# Fitting a helical minibinder to a Uma2 family endonuclease

This site on a Uma2 family endonuclease from Chloroflexota posed a mixed chemical problem: a 93-residue minibinder had to cover aliphatic side chains and tyrosine rings while accommodating nearby charges and backbone polar groups. All structures, and all gains and losses in binding, were computed rather than measured.

Target sequence: MARETGMAVKVPVLLRDRITEEEFFHLCGEDTKADLINGVMIVETPASYIHERLFQFLFTLLTIYVRRQGLGQVLGSRTAVRLEEGHIYEPDLLFVHREREDIIGDQQVDGAPDLVVEILSASTYYYDTGAKREGYERNGVRELWLLDPYGIEGTQMLVRDEATGRFRAVPFAGGVYRSTVIPDLWLRADWLWPGEGEAHPDAIEVLRELNVL

Starting binder: MSENEFKLLRQMMKGFVDDVLENSDDVNKDIMVIPDDMSNEEFLEKIKEILNEVEEILESEPDDKGSKQLKERAKDFLKFLYENYPELKKEEE

Computed backbone of the complex, before any changes:
């Protein structure tokens, strides 16, 4: 709503050219969310309210779901993921299977998470759906959610086809999406997109529907 | 601008053009073609041409249901490009 009338719409800032991995971490410090894509550092803007509402719901839901079943680790938006030399991403959420937790280091995740979640914004859309998607795909991420907080129409649930190594979009079938990497996890579309002005559902009630509580 | 910067910009522009072509019937499709073999200099000039075409559409088209999300992405992306690549801005007379 207010975004159309907002003066000073902030967009990501590029620190252009030849940023090394060491420089990336130095420049980020503790206060900056950014990605490094082959020497170009992309500094994120603060997240919108609608982005944060979806993030809060998903992070709460997935963290509890995964922990109660001992499935691995769910990490939030300040976790750096190093996929290959010169490529460090900070996705909104990630999941790593228990059997692969050795990729989780003190400073970064060294390798492809099993699931990555990116909540899209208009100003980052083309690099999230372009270079970042390709980087996740090339480096073996098994499931990638590109979530439009405004609706299912702008959303892609992507699953790696092991035969080709390429992502394939999987639609919500009958309003339901089923994860390929988090066992037995399913999501209703109306949990993610509850309707204009409506809150996301209570994560505890969702966890009961998922038979985890 | 480095080769890595051009590579990133080309990837973003390809995605942008595809999005515009899928979601708008009003653009000049010939302008939206980015040949794979363009030099980096030719590519920058092509971007300016594309951005001008999109700006005209954004200014002239009424908000309708079919184009609203495209318009928001396009406006923010143009702002992103102009803020980070000032060489793409039109010169004011």
């Amino acid at each position: 709503m207010a975004r159309e009338t907002g003066m000073a719409v902030k967009v990501p800032v590029l620190l252009r050219d030849r940023i090394t991995e060491e420089e990336f971490f130095h420049l980020c410090g503790e206060d900056t969310k950014a990605d490094l894509i082959n020497g170009v550092m992309i500094v994120e803007t603060p997240a919108s309210y609608i982005h944060e509402r979806l993030f809060q719901f998903l992070f709460t839901l997935l963290t509890i779901y995964v922990r109660r079943q001992g499935l691995g680790q769910v990490l939030g938006s300040r976790t750096a993921v190093r996929l290959e030399e010169g490529h460090i991403y900070e996705p909104d959420l990630l999941f790593v299977h228990r059997e692969r937790e050795d990729i989780i280091g003190d400073q970064q995740v060294d390798g492809a998470p099993d699931l990555v979640v990116e909540i899209l914004s208009a100003s980052t859309y083309y690099y999230d759906t372009g270079a970042k998607r390709e980087g996740y795909e090339r480096n073996g991420v098994r499931e990638l959610w590109l979530l439009d907080p405004y609706g299912i129409e702008g959303t892609q649930m992507l699953v790696r086809d092991e035969a080709t190594g390429r992502f394939r979009a999987v639609p919500f079938a009958g309003g339901v999406y089923r994860s390929t990497v988090i066992p037995d996890l399913w999501l209703r579309a109306d949990w993610l997109w509850p309707g204009e002005g409506e809150a996301h559902p209570d994560a505890i009630e969702v966890l009961r529907e998922l038979n985890v509580l | 601008m480095s080769e890595n910067e051009f590579k990133l910009l080309r990837q973003m522009m390809k995605g942008f053009v595809d999005d515009v072509l899928e979601n708008s019937d009003d653009v000049n499709k010939d302008i939206m073609v980015i040949p794979d073999d363009m030099s980096n200099e030719e590519f920058l000039e092509k971007i300016k041409e594309i951005l001008n075409e999109v700006e005209e559409i954004l200014e002239s088209e009424p908000d309708d249901k079919g184009s609203k999300q495209l318009k928001e992405r396009a406006k923010d992306f143009l702002k992103f490009l102009y803020e980070n690549y000032p060489e793409l801005k039109k010169e004011e007379e």

The binder engaged mainly through helices 1 and 3. Each step made one or more substitutions in the running best, initially the starting binder.

## Helix 3 and the neighbouring face of helix 1

Step 1. For this binder, D to E at position 76 was predicted to help binding. Both acids, on helix 3, rested against target loop residues A122 and S123, while binder F80 lost target V11. The longer glutamate may have fitted more comfortably, but the contacts did not explain the gain. This became the running best.

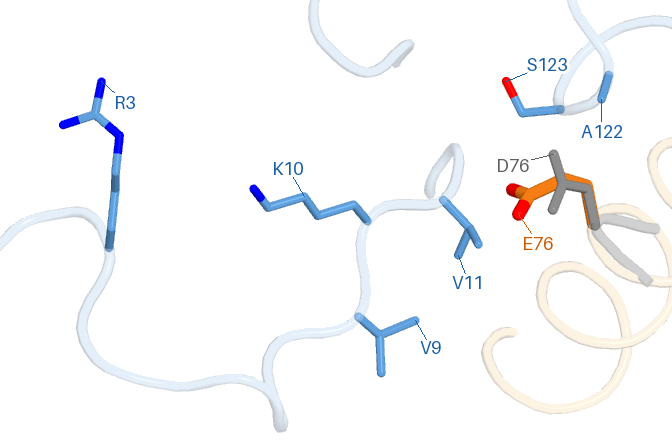
D to E at position 76 near target V11, A122 and S123, with the old side chain gray, the new one orange and target residues blue. These views use one predicted model apiece and draw its polar contacts as dashes; the description keeps to bonds found in a majority of the models.

Step 2. What F to L at position 16, A to D at 74, F to G at 80 and E to L at 83 did together was sharply reduce predicted binding. Binder L16 and L83 kept their partners, and D74 gained a hydrogen bond to target Y126. Glycine, however, surrendered the ring's contacts with target P12 and L14, a plausible but unisolated cause. The set was dropped.

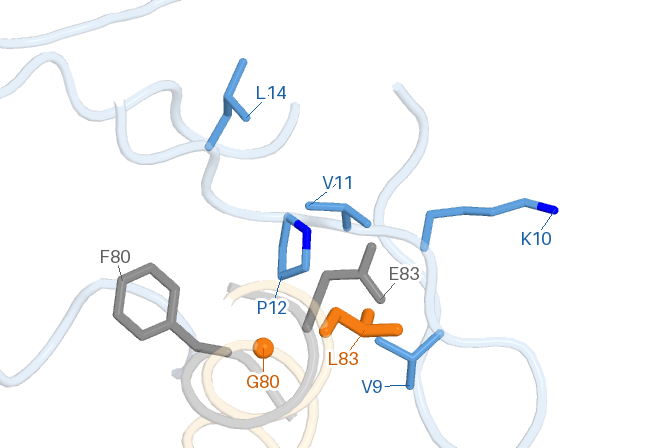
E to L at position 83 and F to G at 80, near target V11, P12 and L14.

Step 3. Within the binder, changing E to Q at position 5 and Y to F at 85 left modelled affinity about the same. Position 5, on helix 1, traded a salt bridge with target R16 for contact with target D17. Loop position 85 moved from target L14 and R16 to L15. These exchanges may have balanced out, and neither substitution was kept.

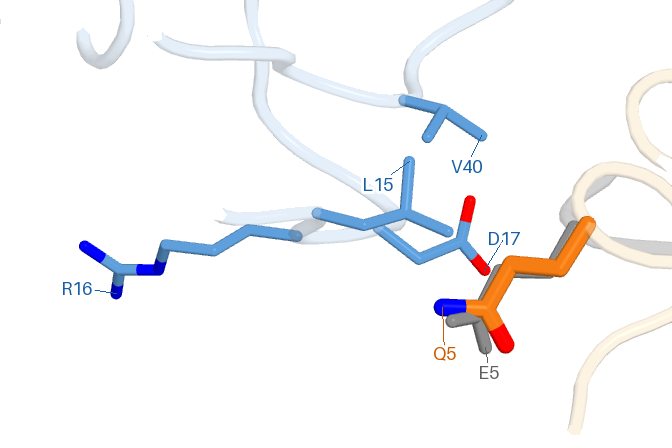
E to Q at position 5, near target R16 and D17.

Step 4. For this binder, F to L at position 80 hindered predicted binding. The ring had lain against target P12 and L14, whereas leucine only grazed target Y127, and the bridge from binder E5 to target R16 also disappeared. Leucine was hydrophobic but apparently lacked the reach needed here, so phenylalanine stayed.

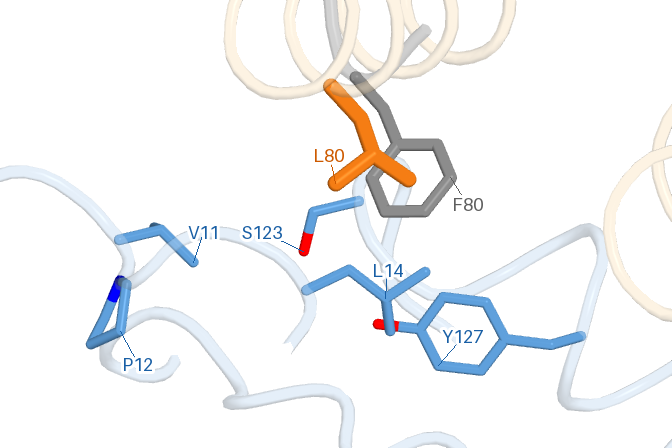
F to L at position 80, near target P12, L14 and Y127.

Step 5. What R to Y at position 73 did was greatly reduce expected binding. Arginine had stretched from helix 3 along target A122, Y125 and Y126, and the variant could not be placed reliably. A rigid ring perhaps could not follow the path of that flexible chain. Arginine was retained.

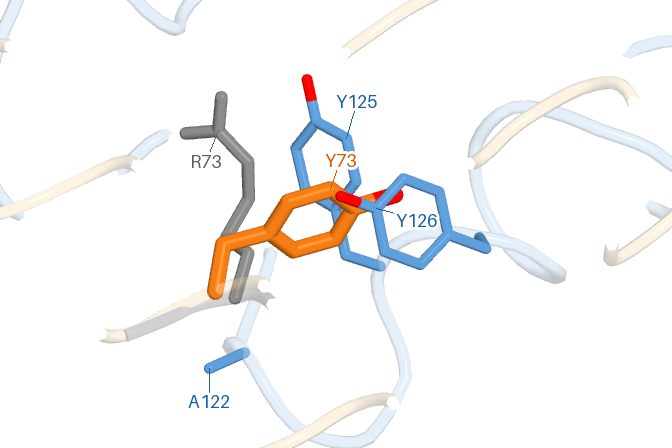
R to Y at position 73, overlaid on the earlier pose beside target A122, Y125 and Y126.

Step 6. Within the binder, the E to D change at position 87 did not appreciably alter computed affinity. The shorter loop residue lost its salt bridge to target R16 and found no lasting partner, suggesting that this ion pair contributed little. The running best stood.

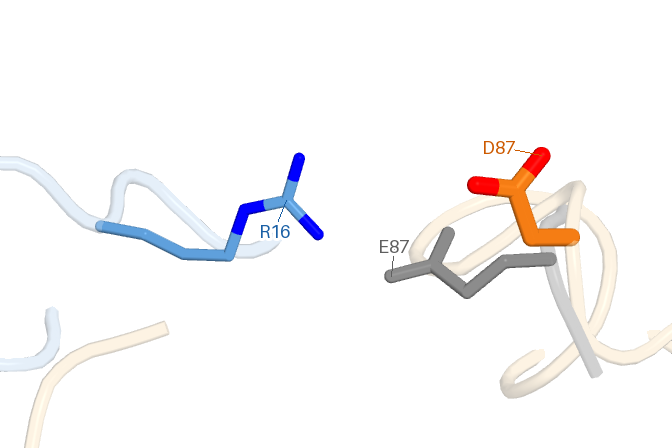
E to D at position 87, near target R16.

## The target's strand edge and tyrosine helix

Step 7. For this binder, F to V at position 80 with N to S at 84 severely hindered predicted binding. Valine lost target P12 and L14 and merely brushed Y127. Asparagine had hydrogen-bonded to the backbone of those same two residues, while serine held no stable contact. Both side chains were probably too short, though their effects were not separated. Neither was kept.

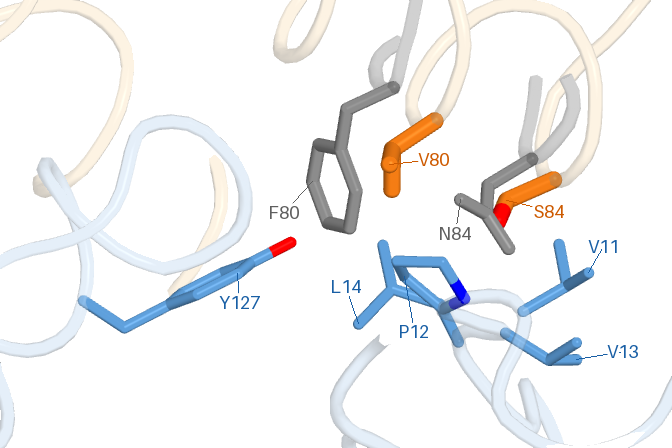
N to S at position 84 and F to V at 80, near target P12, V13, L14 and Y127.

Step 8. What M to V at position 1, E to D at 5, L to H at 8 and F to K at 16 did was cut modelled binding steeply. No dependable complex emerged. Binder L8 had touched target I37 and V40, and binder F16 target Y126, so polar replacements may have spoiled these hydrophobic contacts. Positions 1 and 5, previously beside target R16, could also have contributed. All were discarded.

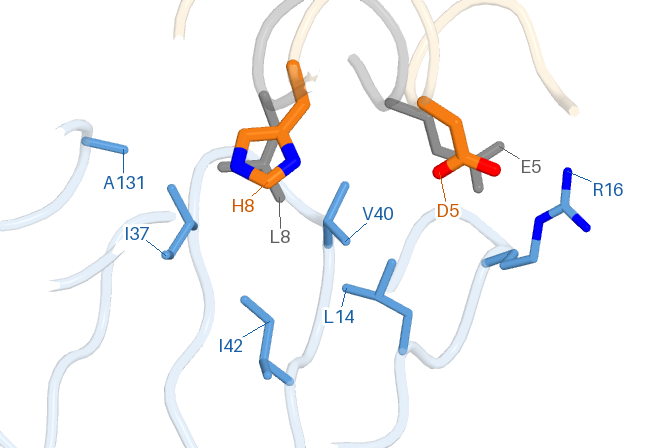
L to H at position 8 and E to D at 5, overlaid on the earlier pose near target R16, I37 and V40.

Step 9. Within the binder, changing D to E at position 19, F to Y at 77, N to T at 84 and E to Y at 87 greatly decreased predicted affinity. Binder E19 and Y77 still reached target Y126, but the pose shifted and both salt bridges to target R16 vanished. Threonine also lost asparagine's hydrogen bonds to the target backbone, possibly the costlier loss. The set was rejected.

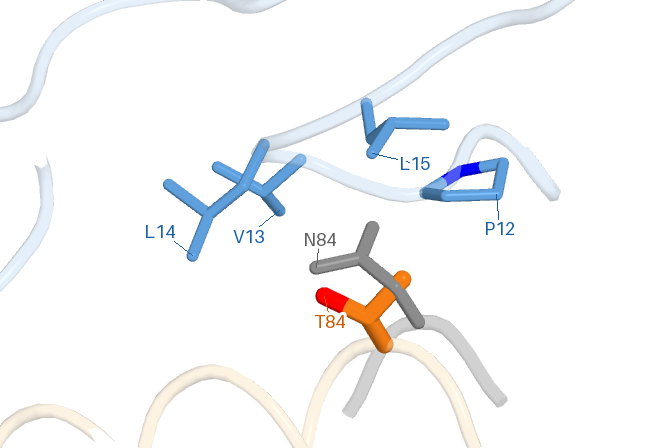
N to T at position 84, near target P12 through L15.

Step 10. For this binder, E to Q at position 83 was essentially binding-neutral in the prediction. Acid and amide both leaned from helix 3 against target V11, so the negative charge seemed dispensable. Glutamate stayed.

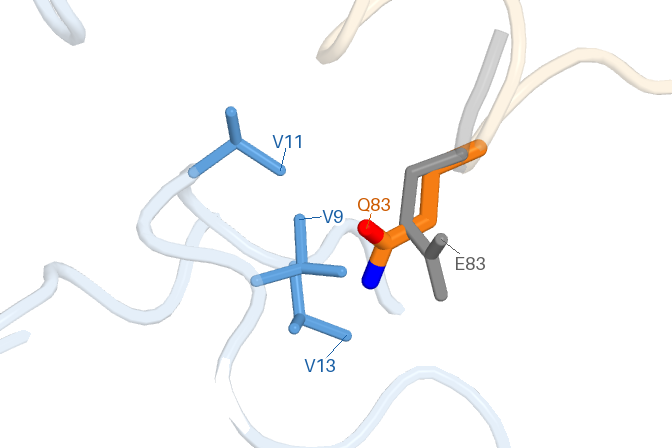
E to Q at position 83, near target V9, V11 and V13.

Step 11. What D to A at position 19 did was drastically reduce computed binding. Aspartate, on helix 1, had touched and hydrogen-bonded to target Y126, and the alanine variant had no trustworthy placement. A methyl group cannot accept a hydrogen bond, which suggested that this polar contact helped position the binder. Aspartate remained.

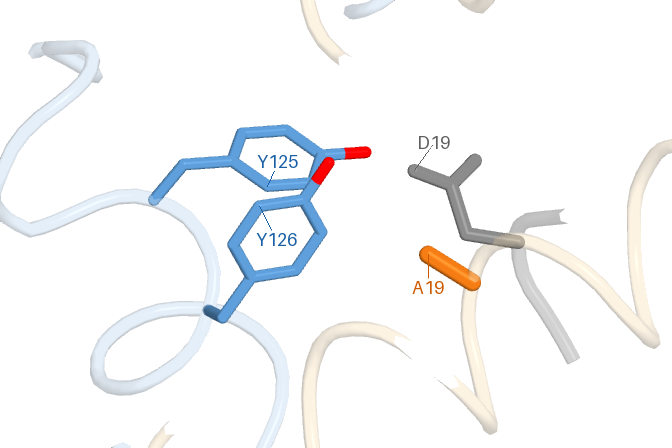
D to A at position 19, overlaid on the earlier pose beside target Y125 and Y126.

## The start of helix 1 and the face of helix 3

Step 12. Within the binder, changing E to A at position 5 and E to Q at 72 increased predicted affinity. Alanine gave up the salt bridge to target R16 and only skimmed target D17 and V40, while position 72 stayed in marginal contact with target A122. Binder F80 left target P12 and L14 and now lay against L15. The contacts offered no clear explanation, although alanine's preference for helices may have helped. The pair entered the running best.

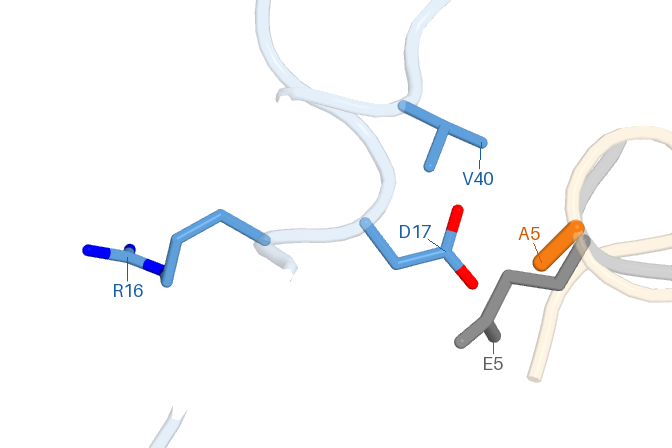
E to A at position 5, near target R16, D17 and V40.

Step 13. For this binder, K to E at position 79 with F to M at 80 hindered modelled binding. Lysine had no persistent partner, and glutamate scarcely reached target V11. Methionine kept target L15 and added V13, so these contacts did not account for the decline. The charge reversal, near binder E76 and E83, may have been unfavorable. The pair was dropped.

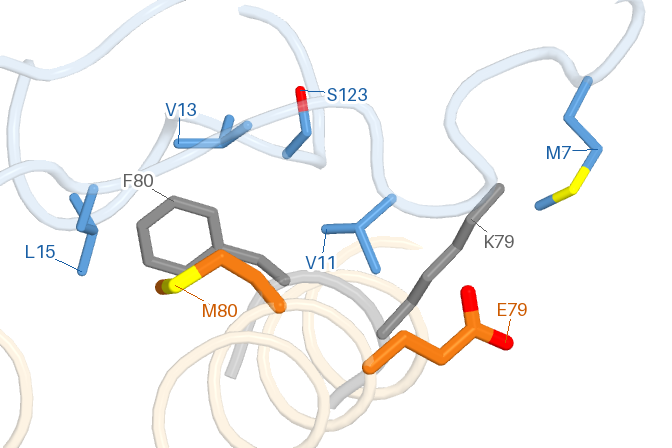
F to M at position 80 and K to E at 79, near target V11, V13 and L15.

Step 14. What N to S at position 4, I to L at 34, F to M at 80 and L to I at 81 did was boost predicted binding. Serine preserved the hydrogen bonding to target N38 with a smaller side chain, and flexible methionine again spanned target V13 and L15. Positions 34 and 81 made no sustained target contact before or after. No single substitution could take the credit, and all four were carried forward.

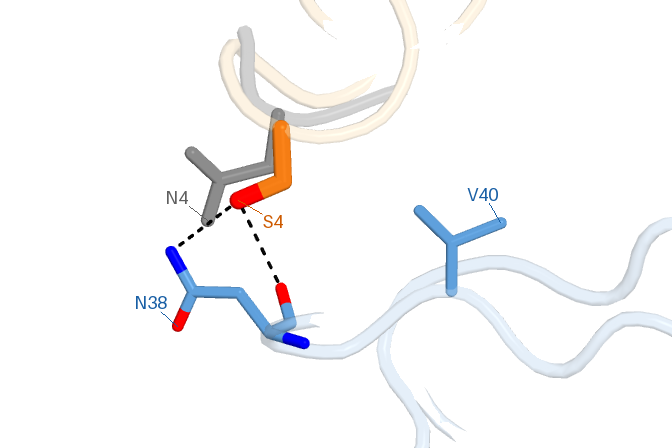
N to S at position 4, near target N38 and V40.

## The hydrophobic centre and its rim

Step 15. Within the binder, changing Q to Y at position 11, Q to F at 72, E to T at 76 and N to W at 84 strongly decreased expected affinity. The first three positions kept their target partners, and F72 added target T5 and V9. Tryptophan bonded to the target backbone at P12 instead of V13 and L15, the binder shifted, and its L8 lost target I42 and Y127. Added bulk may have displaced the helices. None was kept.

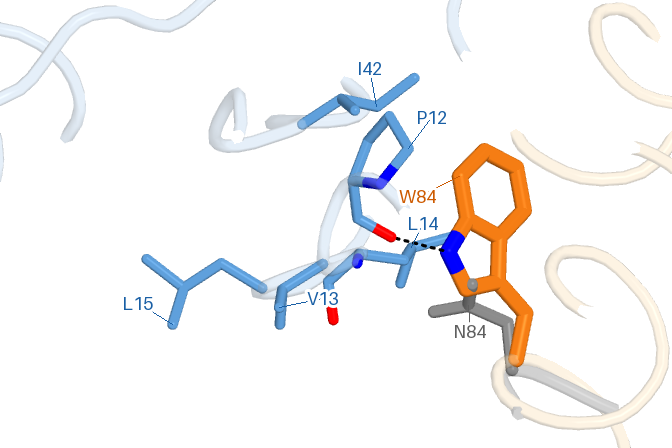
N to W at position 84, near target P12, L14 and I42.

Step 16. For this binder, L to Y at position 8 badly hindered predicted binding. Leucine had nestled among target V40, I42 and Y127, whereas tyrosine left the binding arrangement uncertain. That hydrophobic recess probably could not accommodate a larger, hydroxyl-tipped ring. Leucine stayed.

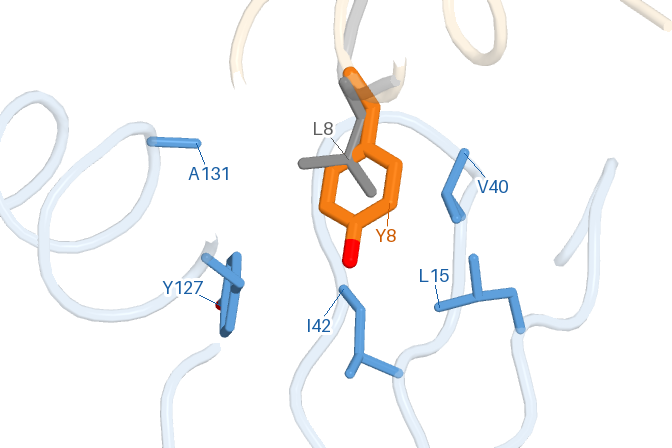
L to Y at position 8, overlaid on the earlier pose among target V40, I42 and Y127.

Step 17. What D to W at position 19 and E to K at 83 did was greatly reduce modelled binding. Tryptophan touched target Y126 without hydrogen-bonding to it, and position 83 moved from target P12 to V43 as the binder shifted. This echoed the alanine result at 19, though lysine could have shared the blame. Both were discarded.

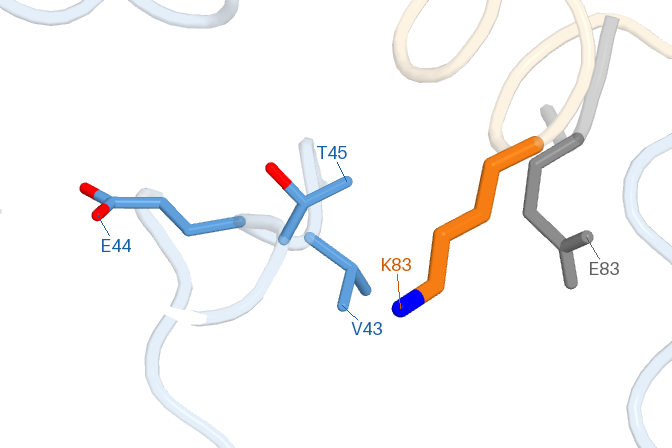
E to K at position 83, with the old binder overlaid on the new pose near target V43, E44 and T45.

Step 18. Within the binder, the M to H change at position 1 left predicted affinity roughly unaltered. Either terminal residue only brushed target D17 and R18, presumably too lightly to matter. Methionine stayed.

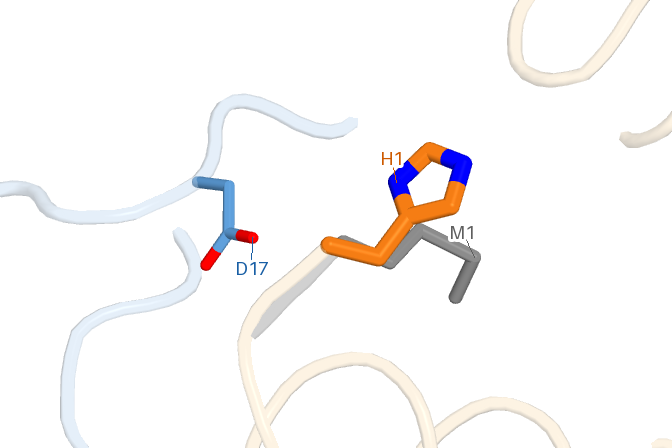
M to H at position 1, near target D17.

## The whole interface

The overall best came from step 14 and was predicted to bind far better than the start. It carried S4, A5, L34, Q72, E76, M80 and I81.

Final binder: MSESAFKLLRQMMKGFVDDVLENSDDVNKDIMVLPDDMSNEEFLEKIKEILNEVEEILESEPDDKGSKQLKQRAKEFLKMIYENYPELKKEEE

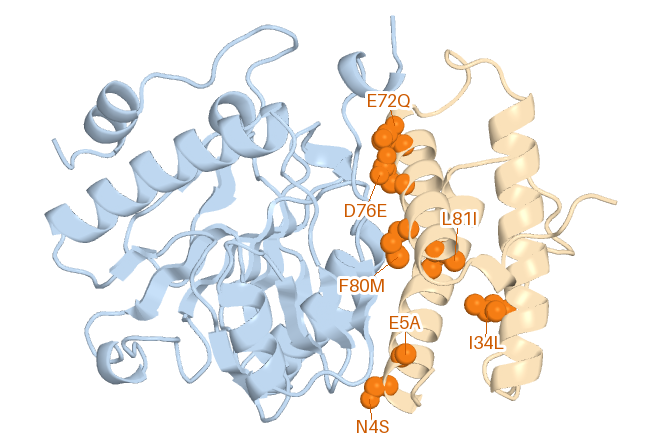
The final complex, with the target pale blue, the binder pale orange and side chains differing from the start as orange spheres.

Around target Y126, the predictions favored a hydrogen-bonding aspartate at binder position 19 and a long, flexible arginine at 73, accompanied by hydrophobic M12, F16 and F77. The recess formed by target V40, I42 and Y127 suited leucine at 8. Along the target strand, the favored designs had a far-reaching hydrophobic residue at 80, methionine or phenylalanine, and a backbone-bonding asparagine at 84, although that position was never varied alone. Glutamate was preferred to aspartate at 76, while polar residues at 4 and 11 supplied hydrogen bonds to target N38 and E134.

Salt bridges to target R16 appeared optional. The predictions argued against tyrosine at 8 or 73, shorter side chains at 80, and substitutions that gave up the hydrogen bonds made from 19 or 84.